Side-chain swaps in a minibinder against a Desulfovibrio bS18 acetyltransferase

The starting design is an 82-residue minibinder whose third strand pairs with a strand of its target, the [ribosomal protein bS18]-alanine N-acetyltransferase of Desulfovibrio. All structures here are models, and every binding outcome is predicted from them rather than measured.

Target: MHTLEKCCFSLPWTAEQCRAAFRQPAFAAFGLMAGAELAAYISFYHTADELEILNLAVSPARRRQGLGRRVLAMALQVAEKMGIRKSLLEVRESNIPAIGLYESAGFRQMGRRRNYYRSPDEDALIYARLANV

Starting design: MKVRVRRLGDNIYSIRVDDELVIITKLPDDSKLLRIRIFRKDGKNYLAIIYRNKKGKIYSLLFYLDIPADEDVDIDISDIEE

The predicted pose of the binder on its target:
């Protein structure tokens, strides 16, 4: 048996967070599979004005194969095709690889939230990307 | 290209393409799914989810597929798994 929460988004979200996401009419996710295993995924909200990246994860065994860039590119194409001008995310300040990925995709830091994360406590950096044209 | 569509809940769909890509999305409340198409444009493959909203307007959600495909695909709504 496979549920929506188990199939796509188990690591960063509790079951309640998954159920709450599906009460939102603008949720979407992409998963890249390697056989039966989820190799990478991205989840996001999309509205007329903004795309908010919720989670981006790559299986540890499959890192540095460009999978994070692939799922990010797919989400950003949704924003482009829907005419969404602004994409947003929060990221742990210590997550240098993710920050590098986002910056290479045109995201720039716009803010910081102190002690936003727990276990361990850590600041979040707020990144945004504005659509060209 | 092998495409399987599964209904996970009220207006929530899981779309698997070639067992390589899974798309999960929710359509607006009271909308009706009409068609799912895969097509190429400018050398890229896209999946379009075509639906009618509660006011009768037709919309498409467009998802980029970062996988190779050499043919267009239409999915019959009767083939959607529960």
């Amino acid at each position: 048996m496979h549920t929506l929460e188990k199939c796509c988004f188990s690591l960063p979200w509790t079951a309640e967070q998954c159920r709450a996401a599906f009460r939102q009419p603008a949720f979407a996710a992409f998963g890249l599979m390697a056989g039966a295993e989820l190799a990478a995924y991205i989840s996001f909200y999309h509205t007329a004005d903004e795309l908010e990246i919720l989670n981006l994860a790559v299986s540890p065994a499959r890192r540095r194969q460009g999978l994070g860039r692939r799922v990010l590119a797919m989400a950003l194409q949704v924003a482009e095709k829907m005419g969404i001008r602004k994409s947003l995310l929060e990221v742990r300040e210590s997550n240098i690889p993710a920050i590098g990925l986002y910056e290479s995709a045109g995201f720039r830091q716009m803010g910081r939230r102190r002690n936003y994360y727990r276990s361990p406590d850590e600041d979040a950096l707020i990144y945004a990307r504005l659509a060209n044209v | 290209m092998k495409v399987r569509v599964r209904r996970l809940g009220d207006n929530i769909y899981s779309i698997r393409v070639d067992d390589e890509l899974v798309i999960i999305t929710k359509l607006p409340d009271d909308s009706k799914l009409l068609r799912i198409r895969i097509f190429r444009k400018d050398g890229k493959n896209y999946l379009a989810i075509i639906y009618r909203n509660k006011k009768g307007k037709i919309y498409s959600l467009l998802f980029y597929l970062d996988i190779p495909a050499d043919e267009d695909v239409d999915i019959d709504i009767s083939d959607i798994e529960e």

Binder E20, V22 and I24 make backbone hydrogen bonds with target M33, G31 and A29, respectively. Binder L21, I23 and F63 gather on target F30, while the binder's Y46, L62, Y64 and D66 meet the target helix running through R70, M74, Q77 and K81. Each new design is made from, and compared with, the best so far, called the working design.

1. R16E/I24L changes an arginine that grazes target H2 and an isoleucine packed against target C8, F9 and F22. The variant is predicted to bind worse, and the starting design stays. No reliable pose emerges, so the charge reversal and the reshaped hydrophobic side chain cannot be told apart.

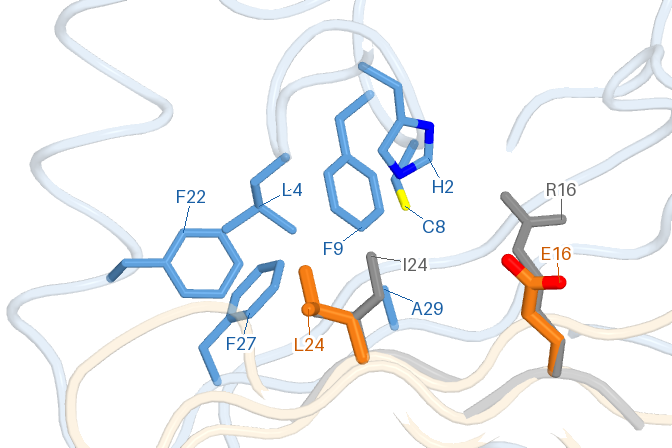
R16E/I24L overlaid on the earlier pose near target H2, C8, F9 and F22, with old side chains gray, new ones orange and target residues blue. Throughout, dashed lines are the polar contacts of just the one model drawn; only those that persist from model to model count as bonds in the text.

2. K32E/Y64Q/D76N replaces a tyrosine lying against target M74 and Q77, plus two residues without steady target contact. The predicted effect is stronger binding, and this becomes the working design. Q64 retains only Q77, while binder L62 loosens from target K81 and binder D66 loses its backbone hydrogen bond to target R70. These losses do not explain the gain, though an aromatic ring at 64 appears dispensable.

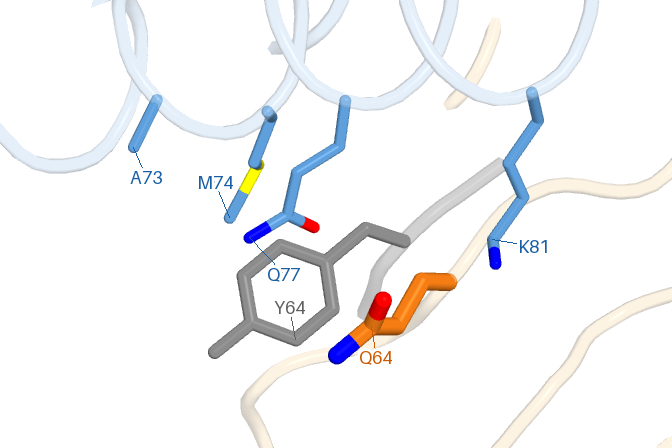
Y64Q beside target M74, Q77 and K81.

3. D19E/Y46K/L62F alters a loop aspartate brushing target M33 and G35, a tyrosine resting on target K81, and a leucine just reaching that lysine. With these in place, predicted binding is much weaker than for the working design, which stays. The model finds no convincing placement. A lysine at 46 could repel target K81, and phenylalanine at 62 might crowd it.

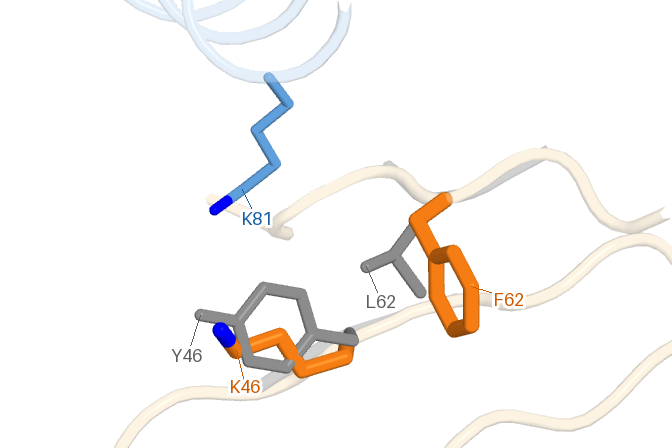
Y46K and L62F overlaid on the earlier pose at target K81.

4. D19N/E20I/I67H changes the same aspartate, the glutamate whose backbone pairs with target M33, and an isoleucine at the fringe of target R70. The computed outcome is strongly negative for binding, and the swaps are dropped. Without a dependable pose the cause is unclear, although two neighboring negative charges vanish where the strand pairing begins.

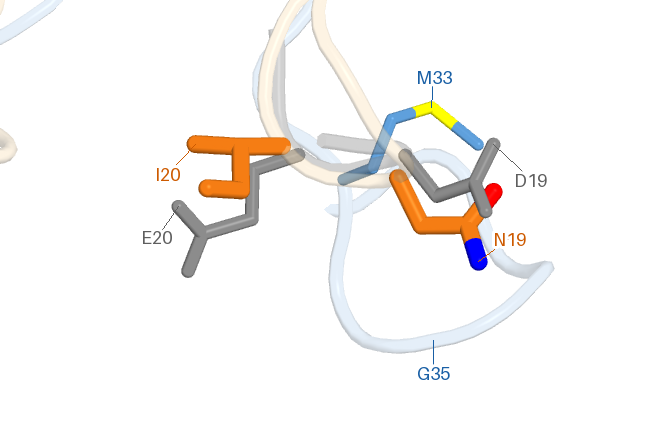
D19N and E20I near target M33 and G35.

5. R6M/E20Y/K26Y replaces an arginine skimming target M1, the paired glutamate, and a lysine that lies against target F22, hydrogen-bonds to its backbone and pairs with target F27. The variant is predicted to bind far worse and is discarded. Its pose is uncertain, but a stiff tyrosine ring would plausibly struggle to reach a backbone carbonyl as lysine's flexible amine does.

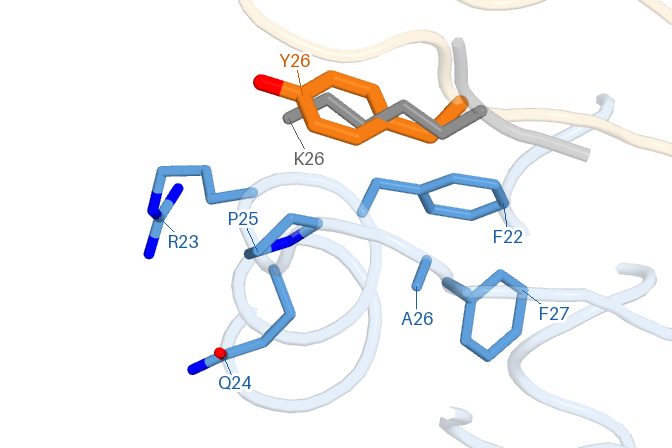
K26Y overlaid on the earlier pose beside target F22 through F27.

6. I24L/S60E revisits the isoleucine, now packed on target F22 and paired with A29, and changes a serine with no lasting contact. The predicted effect is that binding gets neither stronger nor weaker, so the working design stays. L24 keeps the pairing and meets target E5, C8, F9 and F27, while binder T25 gains a hydrogen bond to the target F27 backbone. Leucine seems tolerated, but more contacts need not mean that tighter binding is predicted.

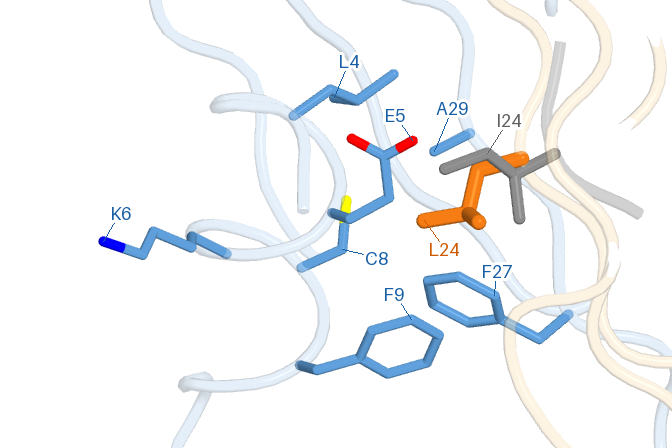
I24L among target E5, C8, F9, F27 and A29.

7. E20A/I24L combines the same swap at the isoleucine touching target F22 with shortening of the glutamate paired with target M33. With both in place, predicted binding is stronger, and this becomes the working design. The binder shifts, setting L24 against target C7, W13, A21 and F27. Binder L8 gains target C7, and binder Y46 leaves target K81. A20 keeps the backbone bond, which needs no long side chain. Since leucine brought no gain in design 6, alanine or the combination may permit a better seating.

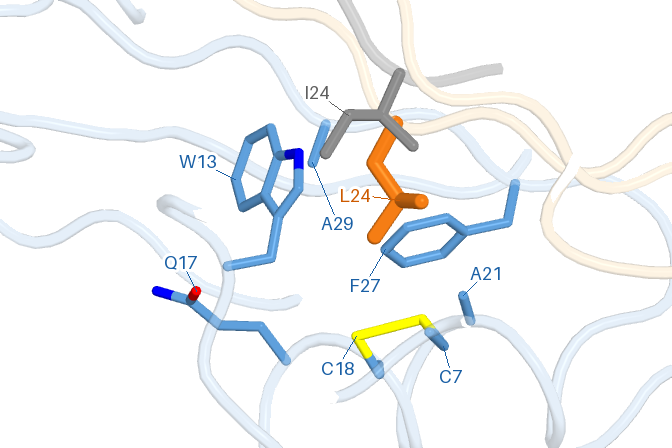
I24L among target C7, W13, A21, F27 and A29.

8. S14D/A20M/F63Y changes a serine grazing target W13, the new alanine paired with target M33, and a phenylalanine packed on target F30 and V78. The computed outcome is strongly negative for binding, and none is kept. All three retain their contacts, but binder P28 and L61 lose target A26 and H46, respectively. A hydroxyl in a nonpolar patch may be costly, as may the added charge or bulk elsewhere.

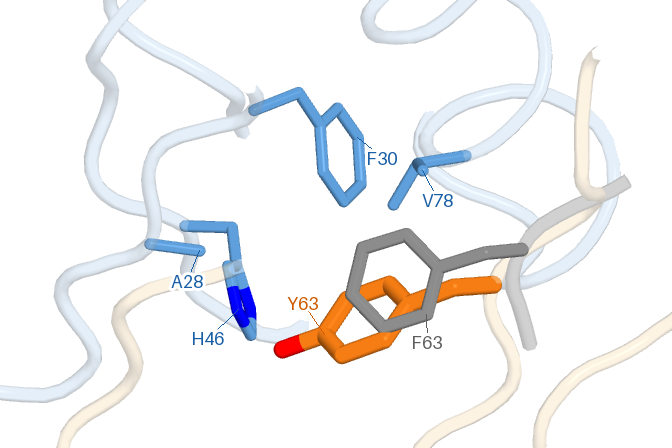
F63Y beside target A28, F30, H46 and V78.

9. V22I/K26N alters a valine nestled among target P12, W13, G31 and M33, and the lysine now hydrogen-bonded to the backbones of target F22 and Q24. The variant is predicted to bind far worse and is set aside. No trustworthy pose results. Asparagine may be too short to reach those backbones, and isoleucine too large for the valine's niche.

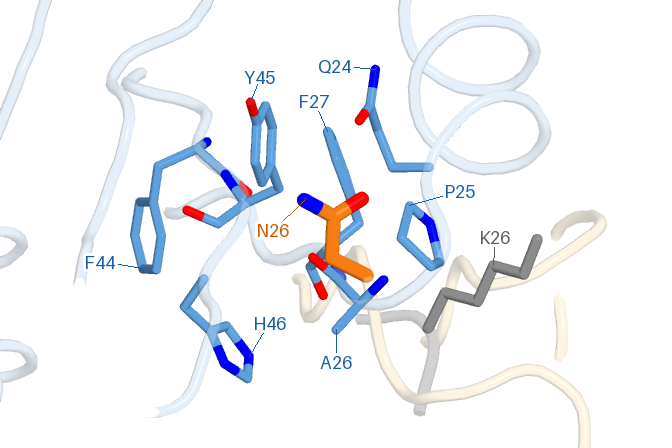
K26N overlaid on the earlier pose near target Q24 through F27.

10. L47A/E82N replaces a leucine with no steady target contact and the terminal glutamate, which brushes target K6. The expected effect is much stronger binding, and this becomes the working design. Neither new residue holds a contact, although binder Q64 gains a backbone hydrogen bond to target Q77. That hardly accounts for so large a gain; altered packing within the binder is one possibility.

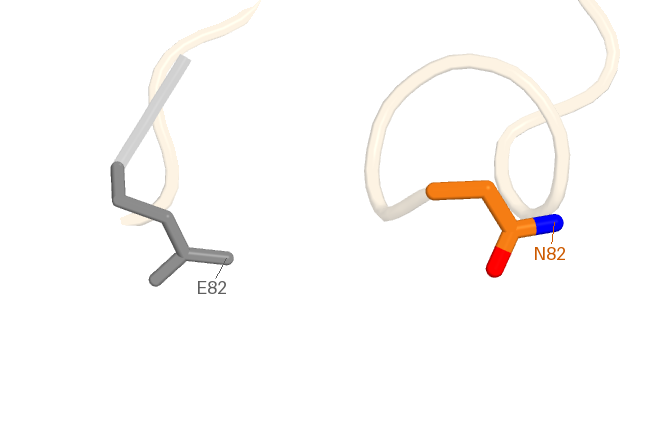
E82N, with the old binder overlaid on the new pose and no target residue close enough to draw.

11. V22I/I49V enlarges the valine amid target P12, W13, G31 and M33 and trims an isoleucine without steady target contact. With these in place, predicted binding is much weaker, and the working design stays. I22 keeps G31 and M33 but loses P12 and W13, and binder Q64 loses its new bond. The extra carbon may keep the strand from settling into this niche.

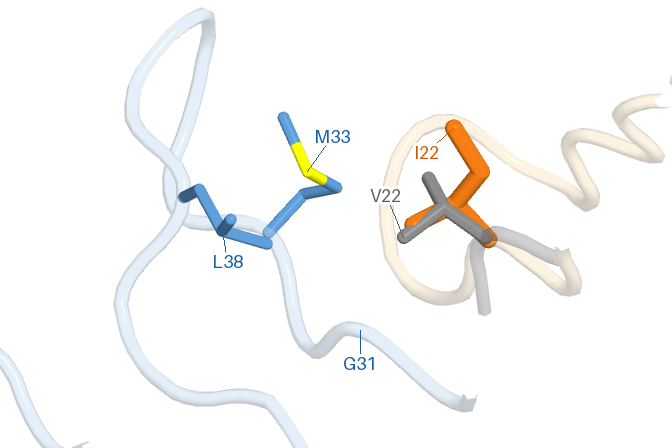
V22I near target G31, M33 and L38, with the old binder overlaid on the new pose.

12. D19G/V22I/N45S changes that valine again, with the aspartate skirting target M33 and G35 and an asparagine lacking regular contact. The computed outcome is strongly negative for binding, and the swaps are dropped. The binder moves: I22 packs only on target M33, binder L24 leaves target W13, and binder L8 leaves target K6 and C7. New contacts, including binder R16 on target M33, apparently fail to compensate.

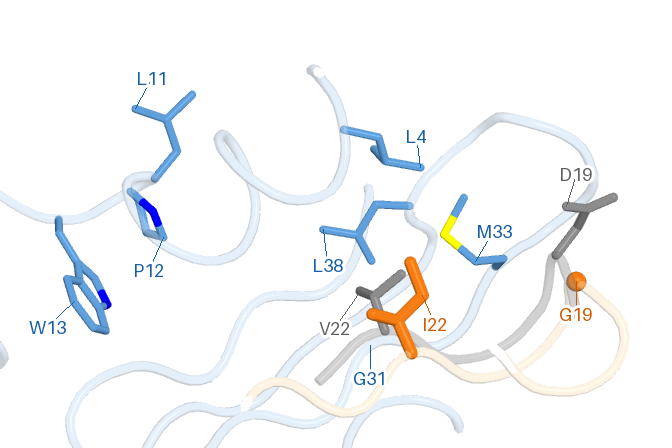
D19G and V22I near target P12, W13, G31 and M33.

13. D19G/D74E replaces two aspartates, the first lightly touching target M33 and G35, the second making no steady contact. The variant is predicted to bind far worse and is not kept. The new residues add no contacts, but the pose shifts, parting binder L8 from target K6 and C7 and binder V22 from target P12. Aspartate 19 may help shape the turn before the pairing strand, though D74E could also contribute.

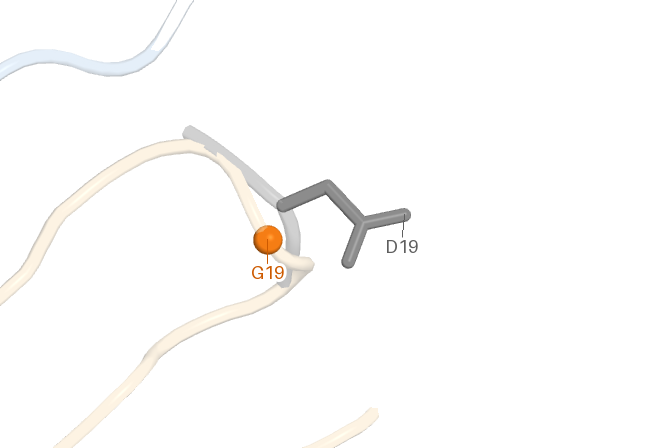
D19G, with no target residue close enough to draw.

14. V22P/T25V/F63E changes the valine paired with target G31, a threonine hydrogen-bonded to the target F27 backbone, and the phenylalanine on target F30, M74 and V78. The predicted effect is much weaker binding, so the working design stays. No credible pose forms, and each swap is suspect: proline lacks a backbone NH for pairing, valine lacks the hydroxyl, and glutamate brings charge to a nonpolar patch.

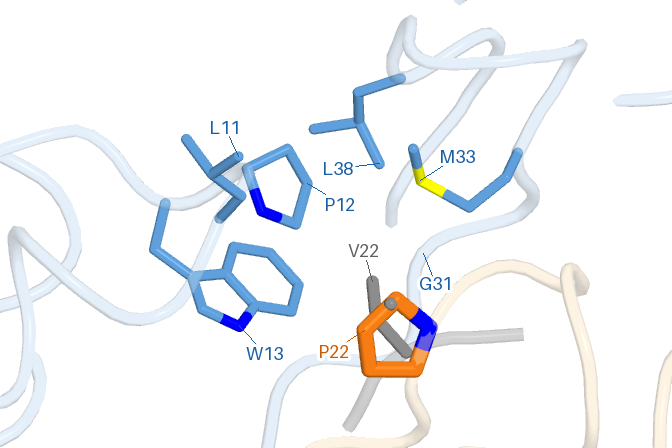
V22P overlaid on the earlier pose among target P12, W13, G31 and M33.

15. L8K/S14I/A20I alters a leucine packed on target K6, C7 and S10, a serine grazing target S10 and W13, and the alanine paired with target M33. With these in place, predicted binding is much weaker, and they are discarded. I20 still pairs, but K8 and I14 hold no contact, and the shifted binder loses V22's packing on target P12, W13 and G31. Repulsion between binder K8 and target K6 may contribute.

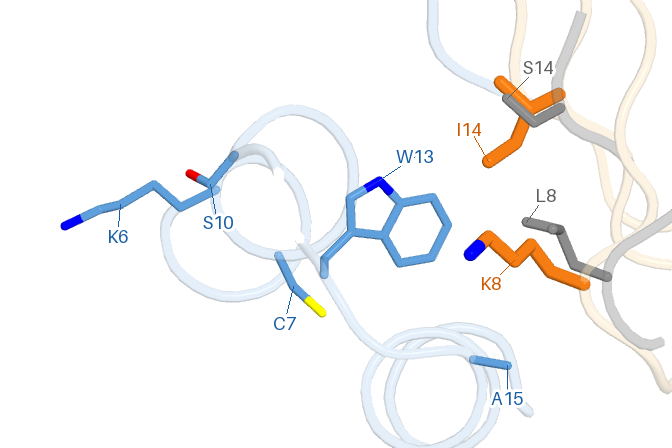
L8K and S14I near target K6, C7, S10 and W13.

16. D19G/V22I changes the aspartate bordering target M33 and G35 and the valine seated against target P12, W13, G31 and M33. The computed outcome is strongly negative for binding, and the working design stays. No reliable pose appears. Each swap has also accompanied large predicted losses without the other, so both are suspect, though neither is tested alone.

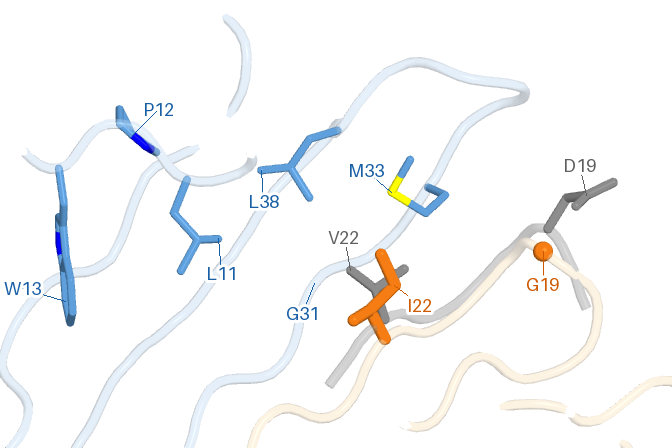
D19G and V22I near target P12, W13, G31 and M33.

The best overall is design 10, carrying E20A/I24L/K32E/L47A/Y64Q/D76N/E82N. It is predicted to bind far better than the starting design, with a confidently modeled interface.

Final design: MKVRVRRLGDNIYSIRVDDALVILTKLPDDSELLRIRIFRKDGKNYAAIIYRNKKGKIYSLLFQLDIPADEDVDINISDIEN

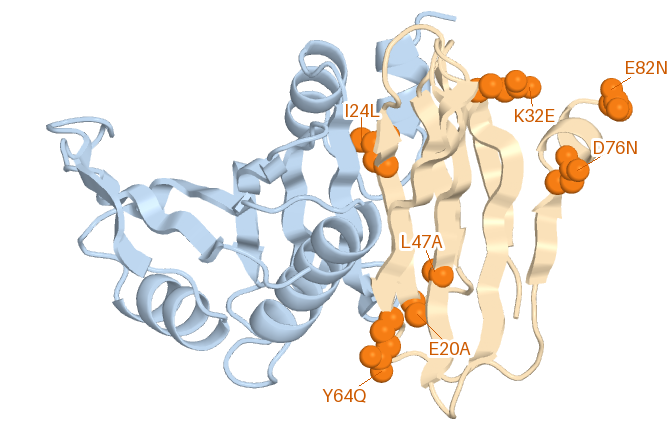
The final complex, with the target pale blue, the binder pale orange and side chains that differ from the start as orange spheres.

The predictions favor a binder strand whose positions 20, 22, 24 and 26 pair with the backbones of target M33, G31, A29 and F27. The preferred side chains are a small alanine at 20, valine at 22 against target P12 and W13, and leucine at 24 against target W13, A21 and F27. Threonine 25 and lysine 26 supply polar groups for the target backbone. Nonpolar binder residues L21, I23, L61 and F63 cover the patch formed by target F30, M74, V78 and M82, with binder L8 on target C7 and I12 on target F22. At the rim, binder Q64 bonds to target Q77 and binder D66 forms a salt bridge with target R70.

The predictions disfavor isoleucine or proline at binder position 22, large hydrophobic residues at 20, polar groups at 63, and replacing L8, D19 or K26. Because every swap comes with others, these preferences are inferences, and the largest predicted gain comes from positions with little direct target contact.